# Reading a minibinder's interface with a DUF1797 family protein

The surface that this binder covers is a β-sheet face on a DUF1797 family protein, together with one exposed strand edge and part of the neighbouring helix. The binder, a 91-residue minibinder, lays its fourth strand along that edge and its second helix across the sheet. Nothing here comes from an assay: the structures and all effects on binding are a model's predictions.

Target sequence: MSNNLNTLINKLQKALKVKGKVYCINRSQFYSDKHDCICTKYTVFTTYIDADGEKQKDSYYFDKALDVVQFLADLLRDDSS

Starting binder sequence: MKKFKKKELKKLEKKLKKYKEPVIKTFIIEGKKRKLKIYQSLEDEDKFIIIIEDLETGSLMIIEAYLPGVSPEEFNPEEYISDEITNFLKN

Predicted starting complex, target first:
Amino acid sequence: MSNNLNTLINKLQKALKVKGKVYCINRSQFYSDKHDCICTKYTVFTTYIDADGEKQKDSYYFDKALDVVQFLADLLRDDSS
Amino acid sequence: MKKFKKKELKKLEKKLKKYKEPVIKTFIIEGKKRKLKIYQSLEDEDKFIIIIEDLETGSLMIIEAYLPGVSPEEFNPEEYISDEITNFLKN
Repeated sequence: MSNNLNTLINKLQKALKVKGKVYCINRSQFYSDKHDCICTKYTVFTTYIDADGEKQKDSYYFDKALDVVQFLADLLRDDSS
Repeated sequence: MKKFKKKELKKLEKKLKKYKEPVIKTFIIEGKKRKLKIYQSLEDEDKFIIIIEDLETGSLMIIEAYLPGVSPEEFNPEEYISDEITNFLKN
């Protein structure tokens, strides 16, 4: 189940790369003592140089792989207009 | 005190067989010295597994990352690991 979503995320990311939009993704897993379980967090981010010449990082945070899929798909859809 | 389960670590070890030998570096992240093992996929040079070990406690964080155009030798945790995730390392 998660492998299918990770495959889709990878395909969407590569489609964005073909259109010149390069995004980095972290899928981070760690043990939470508070919740006594493995927690998973997703981050989608990109870096660029702003008008002042300073390096900037746009970051977007998600708890679920499906939200990452929706985010990337929306980016692809918006670019096609 | 609890860590990843043995079954989960075995899955990771099996997956890492499809990855290059890691680049191992030590960084100060959120005020603590941490050892990073940075694995680049043999099948997709943009895919990485990053294992972060807190050298004081032995606690692990495992990051599966997609980092186009990044060399493991030039890895910069400030750039390629999110601030939200590094803030969790404070615990």

Each trial changes binder residues in the current lead, the best design so far, and is judged against that lead.

## Trial 1: lysine in place of Ser82

Once the lysine is in, the binder is predicted to grip the target far more tightly. Ser82, in the second helix, hydrogen-bonds to target Asn26 and Thr43, whereas lysine has no lasting partner. The gain probably comes from its neighbours resettling: binder Tyr80 meets target Phe45, Asp83 forms a salt bridge with target Lys57, and Glu84 hydrogen-bonds to target Asn26. This design becomes the current lead.

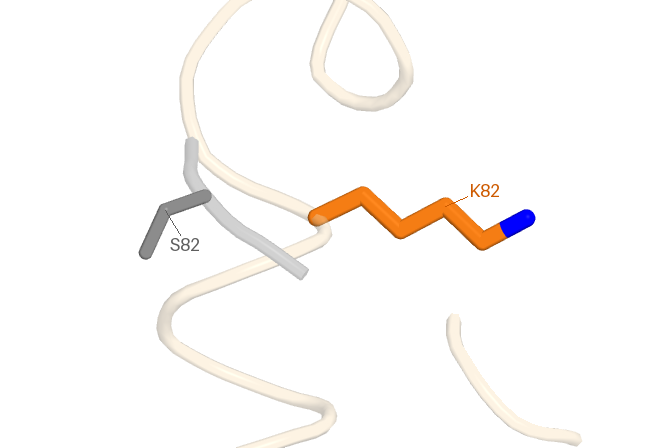
Lysine (orange) in place of Ser82 (gray), with the old binder overlaid on the new pose and no target residue (blue in close-ups) near enough to draw. Throughout, dashed lines are the polar contacts of just the one model drawn; the text follows the consensus of the predictions, so the two can differ.

## Trial 2: glutamine in place of Tyr66, phenylalanine in place of Tyr80

If both are introduced, the predicted verdict is improvement. Position 66, on the fourth strand, keeps its backbone bond to target Ile25, while its side chain trades target Gln13 for Asn10 and Ile25. Phe80 retains tyrosine's contacts with target Asn26 and Phe45, so the hydroxyl looks dispensable. Neither change can be credited alone, and both are carried forward.

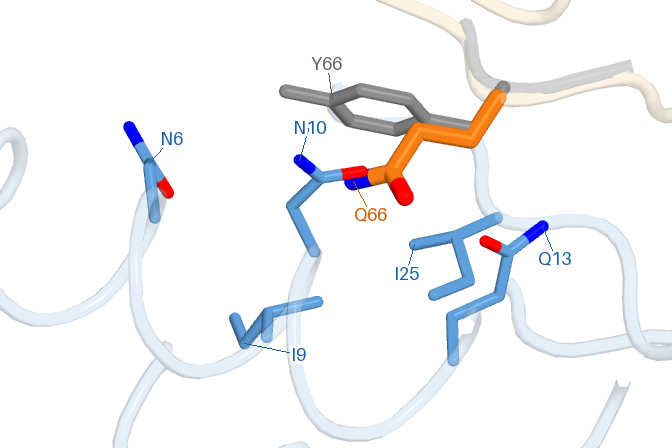
Glutamine in place of Tyr66, with target Asn10, Gln13 and Ile25.

## Trial 3: methionine in place of Ile63

In this model, methionine appears to leave the binder worse at binding. Isoleucine, on the fourth strand, rests against target Asn26 and Ser28; methionine keeps only Asn26. A β-branched side chain favors strand geometry and probably fits this spot better than a flexible one. Ile63 stays.

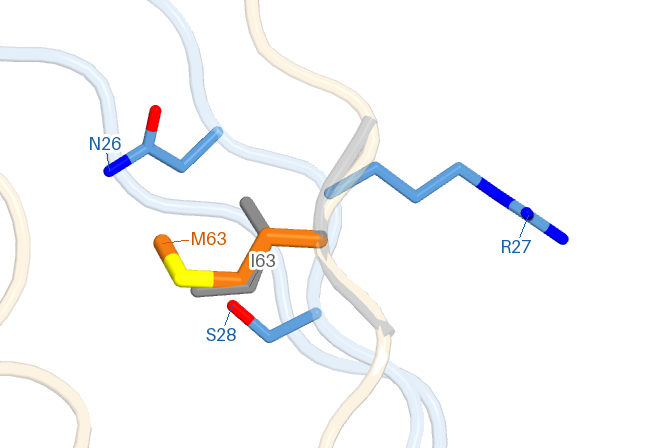
Methionine in place of Ile63, with target Asn26, Arg27 and Ser28.

## Trial 4: proline in place of Lys2

With proline here, the binder is expected to hold about as tightly as the current lead. This terminal lysine only brushes target Tyr31 and Asp36, and proline still brushes Tyr31, so little seems at stake. The change is not kept.

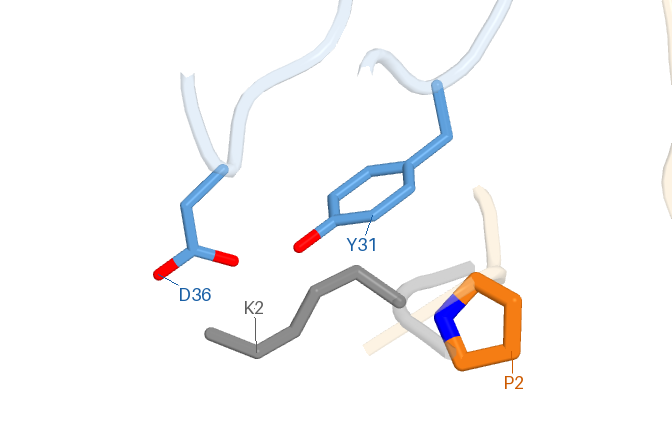
Proline in place of Lys2, with target Tyr31 and Asp36.

## Trial 5: methionine in place of Gln66

If methionine is introduced, the computed verdict is essentially no change. It keeps the contact with target Asn10 and the backbone bond to Ile25, while its side chain leans toward Gln13 instead of Ile25. Glutamine's amide therefore seems unnecessary, though Gln66 remains.

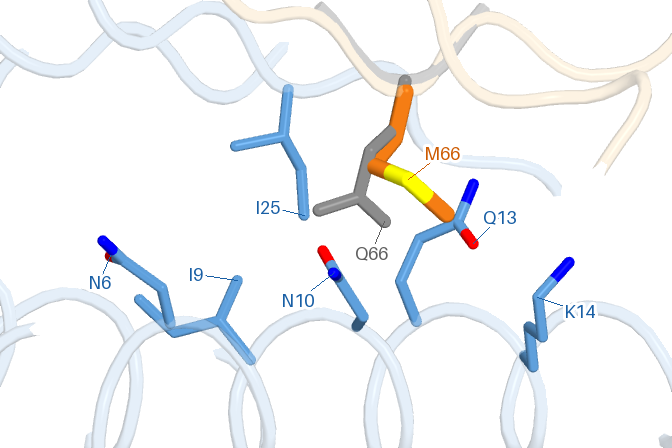
Methionine in place of Gln66, with target Asn10, Gln13 and Ile25.

## Trial 6: glutamine in place of Asn91

Glutamine appears to leave modelled binding no better or worse. The binder's last residue loses its backbone hydrogen bond to target Ser32, but bonds at a mobile chain end are often worth little. Asn91 stays.

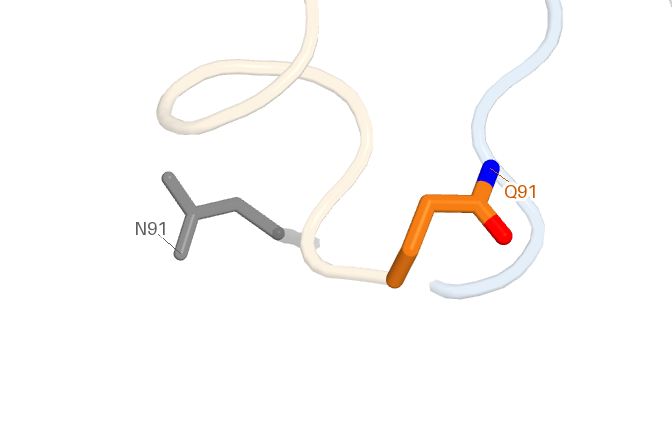
Glutamine in place of Asn91, with the old binder overlaid on the new pose and no target residue near enough to draw.

## Trial 7: alanine in place of Leu89

Once this leucine is shortened, the predicted grip stays about the same. Neither side chain, late in the second helix, engages the target consistently. The current lead stands.

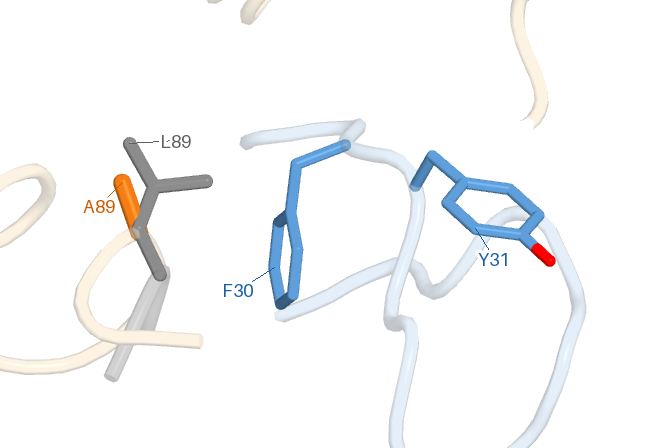
Alanine in place of Leu89, with target Phe30 and Tyr31.

## Trial 8: leucine in place of Ile63, phenylalanine in place of Gln66

If this pair is introduced, the predicted verdict is impairment. Leucine still reaches target Asn26 and Ser28 but lacks β-branching. Phenylalanine lies against target Gln13 and Lys14, and binder Asp46 loses its salt bridge to that lysine. Either change could be responsible, and neither is kept.

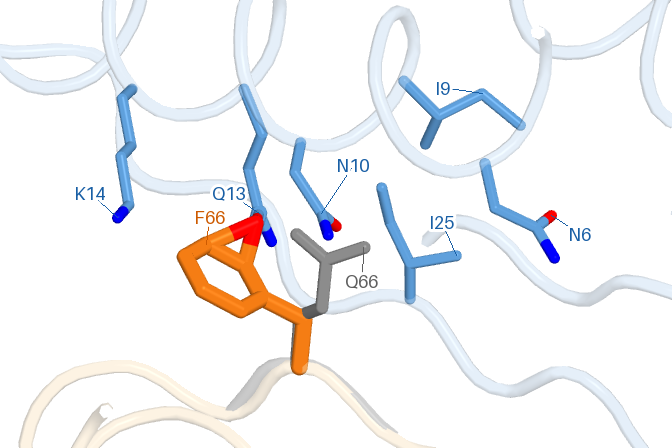
Phenylalanine in place of Gln66, with target Asn10, Gln13, Lys14 and Ile25.

## Trial 9: isoleucine in place of Asn87, methionine in place of Phe88

In this model, these second-helix changes appear to leave the binder better at binding. Asn87 hydrogen-bonds to target Tyr61; isoleucine instead nestles against Tyr61 and Lys41, whose ring and long aliphatic stem suit a nonpolar partner. Met88 keeps target Phe30 but gives up Ser28 and Lys41. Binder Asp83 also gains a hydrogen bond to target Ser59. The pair shares the credit and enters the current lead.

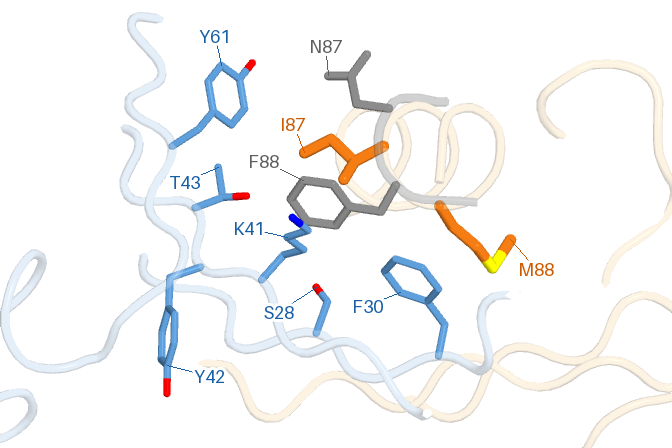
Isoleucine in place of Asn87 and methionine in place of Phe88, with target Phe30, Lys41 and Tyr61.

## Trial 10: tryptophan in place of Glu8, isoleucine in place of Ala65

Once both are in, the predicted grip is far looser. Glu8, in the first helix, only grazes target Ile38. Tryptophan spreads over target Gln29, Phe30, Tyr31 and Ile38, while binder Phe4 loses its hold there. On the fourth strand, Ile65 presses on target Asn26, which alanine scarcely reaches. The binder shifts position, suggesting crowding at one or both sites, and the pair is dropped.

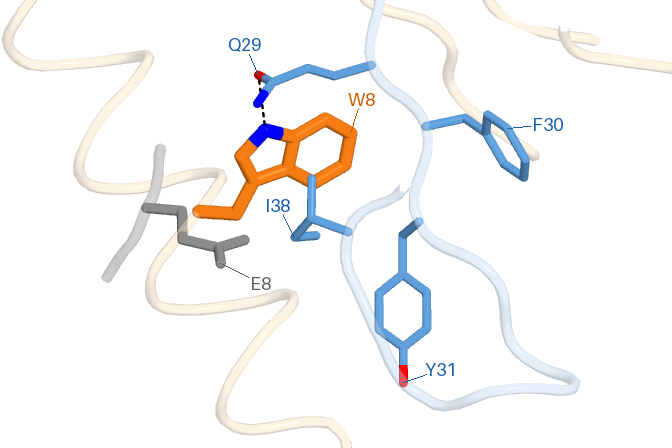
Tryptophan in place of Glu8, with target Gln29, Phe30, Tyr31 and Ile38.

## Trial 11: leucine in place of Lys2, glutamine in place of Ala65

If these are introduced, the computed verdict is severe impairment. Leucine loses the lysine's contact with target Tyr31. Gln65 hydrogen-bonds to target Asn26, but binder Gln66 loses side-chain contact with target Ile25, and the bridge from binder Asp46 to target Lys14 breaks. Since position 2 tolerates proline, bulk at 65 is the likelier cause. Neither change stays.

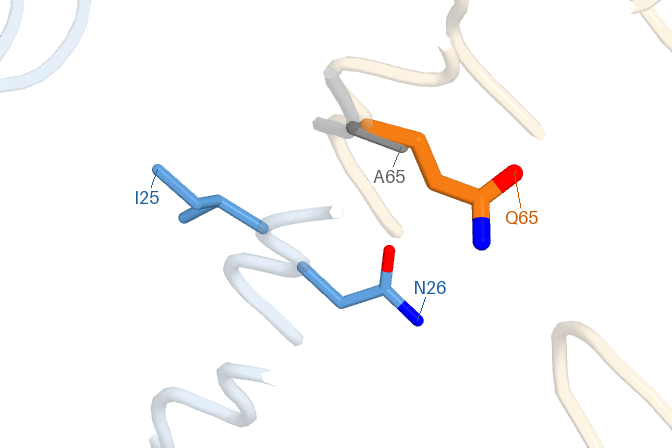
Glutamine in place of Ala65, with target Ile25 and Asn26.

## Trial 12: leucine in place of Ala65, aspartate in place of Glu79

This pair appears to leave modelled binding far worse. Leu65 pushes against target Asn26. The shorter acid at 79, in the second helix, loses glutamate's contact with target Thr47, salt bridge to Lys55 and backbone bond to Lys57. Binder Asp44 and Asp46 also lose their bridges to the target helix. Both crowding and lost reach may contribute, and the current lead stands.

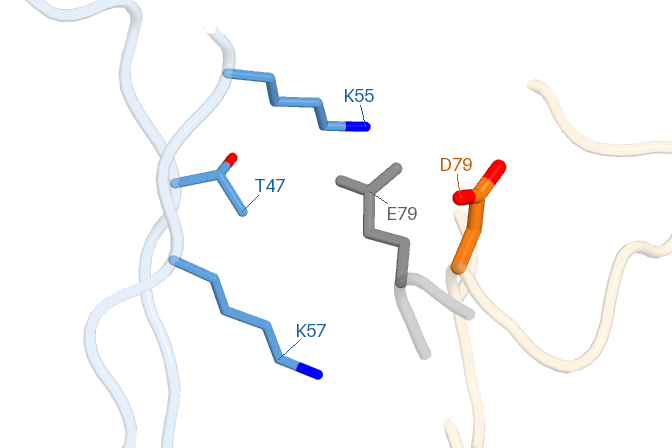
Aspartate in place of Glu79, with target Thr47, Lys55 and Lys57.

## Trial 13: methionine in place of Leu60

With methionine here, the expected grip matches the current lead's. Both side chains, on the fourth strand, merely skim target Gln29, Phe30 and Tyr31, so the position seems peripheral. Leu60 remains.

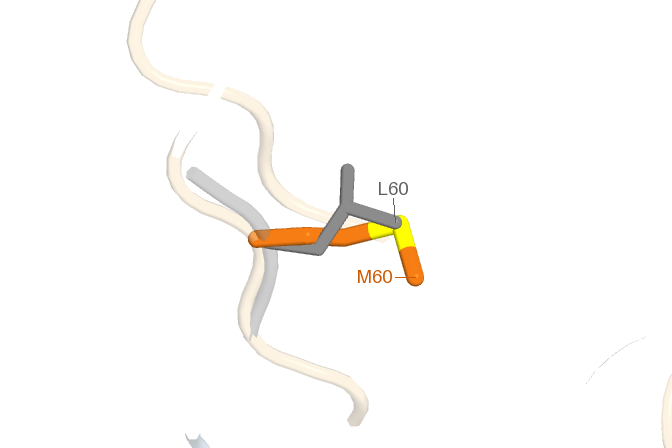
Methionine in place of Leu60, with no target residue near enough to draw.

## Trial 14: isoleucine in place of Leu60, alanine in place of Phe80

If both are introduced, the predicted verdict is little change. Position 60 remains peripheral. Ala80 keeps the backbone bond to target Asn26 but loses Phe45, which binder Leu67 now meets, perhaps in compensation. Neither change is adopted.

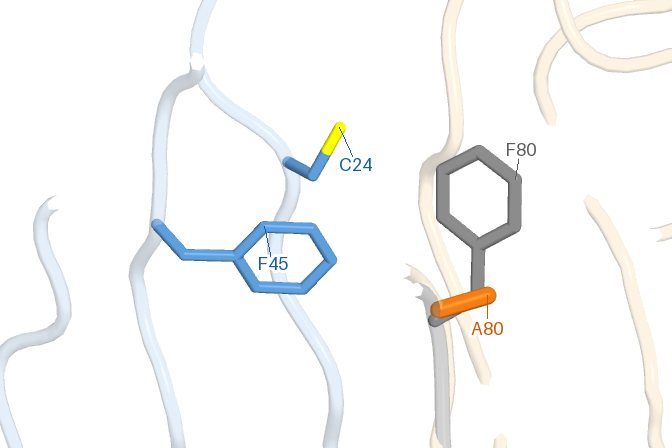
Alanine in place of Phe80, with target Cys24 and Phe45.

## Trial 15: alanine in place of Glu64

In this model, alanine appears to leave binding no better or worse. The salt bridge to target Arg27 disappears, but the backbone bond to that residue survives. Strand pairing probably matters more here than charge. Glu64 stays.

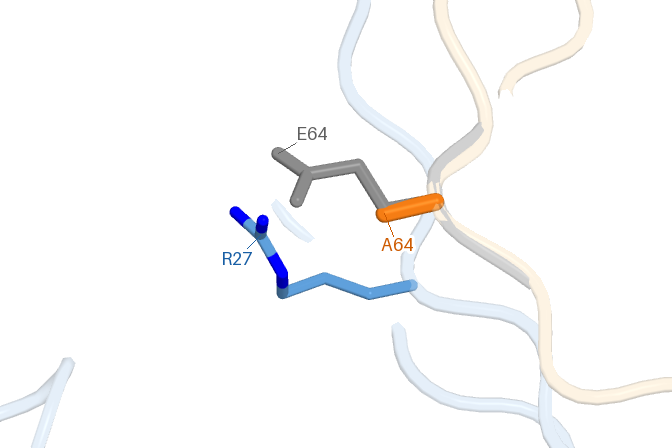
Alanine in place of Glu64, with target Arg27.

## Trial 16: arginine in place of Lys2, valine in place of Pro68

Once both loop changes are made, the predicted grip is about as tight as before. Arginine touches target Tyr31 more lightly than lysine does. Valine keeps proline's contacts with target Lys17 and Val22, losing Cys24 at no evident cost. The current lead is unchanged.

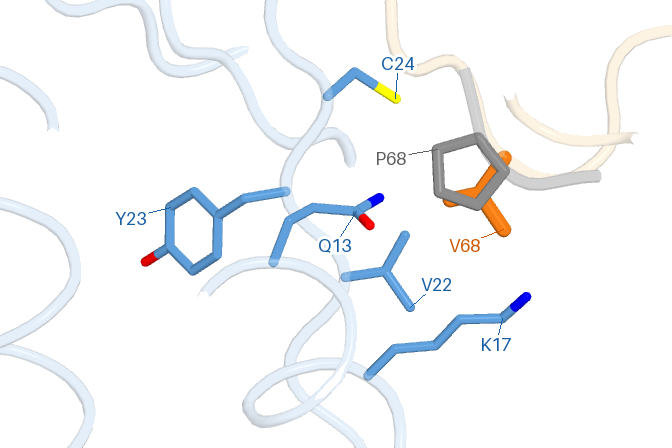
Valine in place of Pro68, with target Lys17, Val22 and Cys24.

## Trial 17: tryptophan in place of Asp83, valine in place of Glu84

If this pair is introduced, the modelled verdict is severe impairment. Tryptophan covers target Thr43, Phe45 and Lys57 and still bonds to Tyr61, but forfeits aspartate's salt bridge to Lys57 and hydrogen bond to Ser59. Valine cannot replace glutamate's hydrogen bonds to target Asn26 and Thr43. Nonpolar bulk seems a poor substitute on this polar patch, though the two effects cannot be separated. Both acids stay.

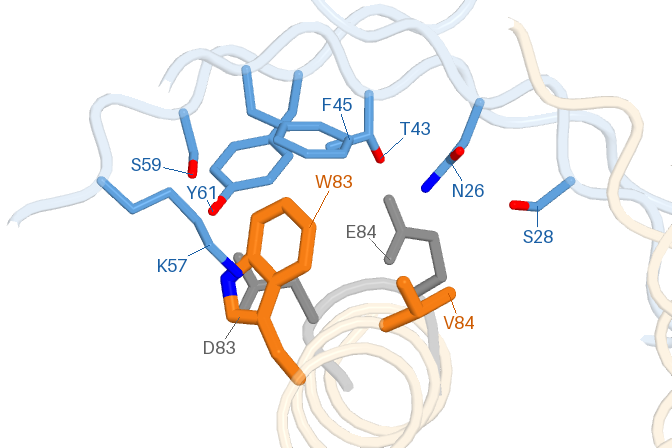
Tryptophan in place of Asp83 and valine in place of Glu84, with target Asn26, Thr43, Lys57, Ser59 and Tyr61.

## Trial 18: lysine in place of Leu67, phenylalanine in place of Met88

These changes appear to leave predicted binding worse. Position 67 still touches target Cys24 and position 88 still touches Phe30, although binder Pro68 loses Cys24. A charge may be unwelcome beside the cysteine, but the contacts do not settle the cause. Neither change is kept.

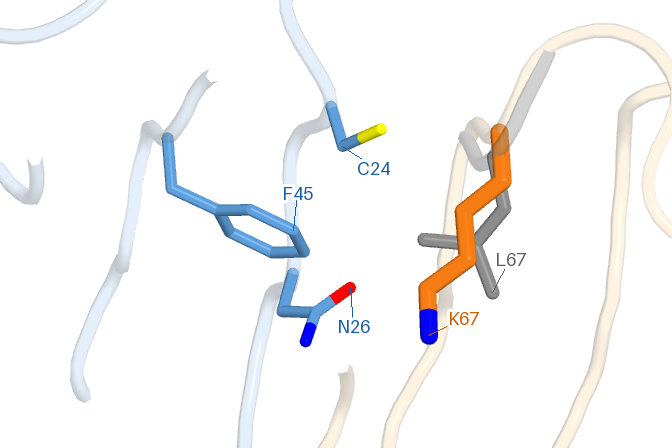
Lysine in place of Leu67, with target Cys24, Asn26 and Phe45.

## Trial 19: threonine in place of Phe4, aspartate in place of Ile63

Once both are in, the binder is expected to grip more loosely. Phe4, near the amino terminus, covers target Gln29, Phe30 and Ile38; threonine only grazes Ile38. Asp63 hydrogen-bonds to target Asn26 and Ser28, but shielding a charge from water is costly. Either change could explain the loss, and both are dropped.

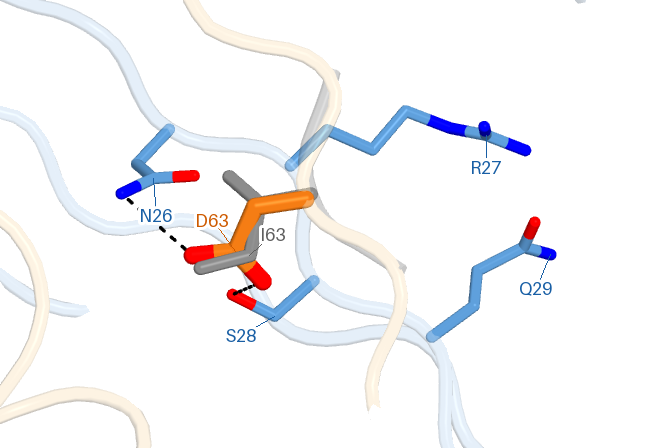
Aspartate in place of Ile63, with target Asn26 and Ser28.

## The final design

The best design overall comes from trial 9 and is predicted to bind far better than the start, with a confidently modelled interface. It carries Gln66, Phe80, Lys82, Ile87 and Met88.

Final binder sequence: MKKFKKKELKKLEKKLKKYKEPVIKTFIIEGKKRKLKIYQSLEDEDKFIIIIEDLETGSLMIIEAQLPGVSPEEFNPEEFIKDEITIMLKN

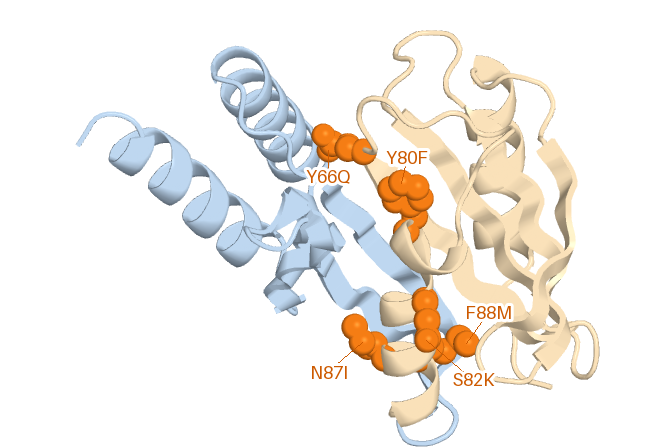
The whole final complex, with the target pale blue, the binder pale orange and side chains that differ from the start as orange spheres.

## What this target wants from a binder

The predictions favor a strand whose positions 62, 64 and 66 pair backbone to backbone with target Gln29, Arg27 and Ile25. They prefer isoleucine at 63, alanine at 65, and glutamine or methionine at 66. Every larger residue tried at 65 fares far worse, though always alongside another change.

On the second helix, they favor lysine over serine at 82, and acids at 79, 83 and 84 facing the target's lysines and polar sheet residues. Nonpolar Ile87 and Met88 suit target Lys41, Tyr61 and Phe30. The favored design also keeps Phe4 near target Phe30, Leu67 against target Cys24, and Asp44 and Asp46 opposite the target helix's lysines.

Binder positions 2, 60, 89 and 91 look tolerant, as do the side chains at 64, 68 and 80. The predictions argue against crowding the paired strand, shortening or removing the helix's acids, and adding bulk that displaces existing contacts.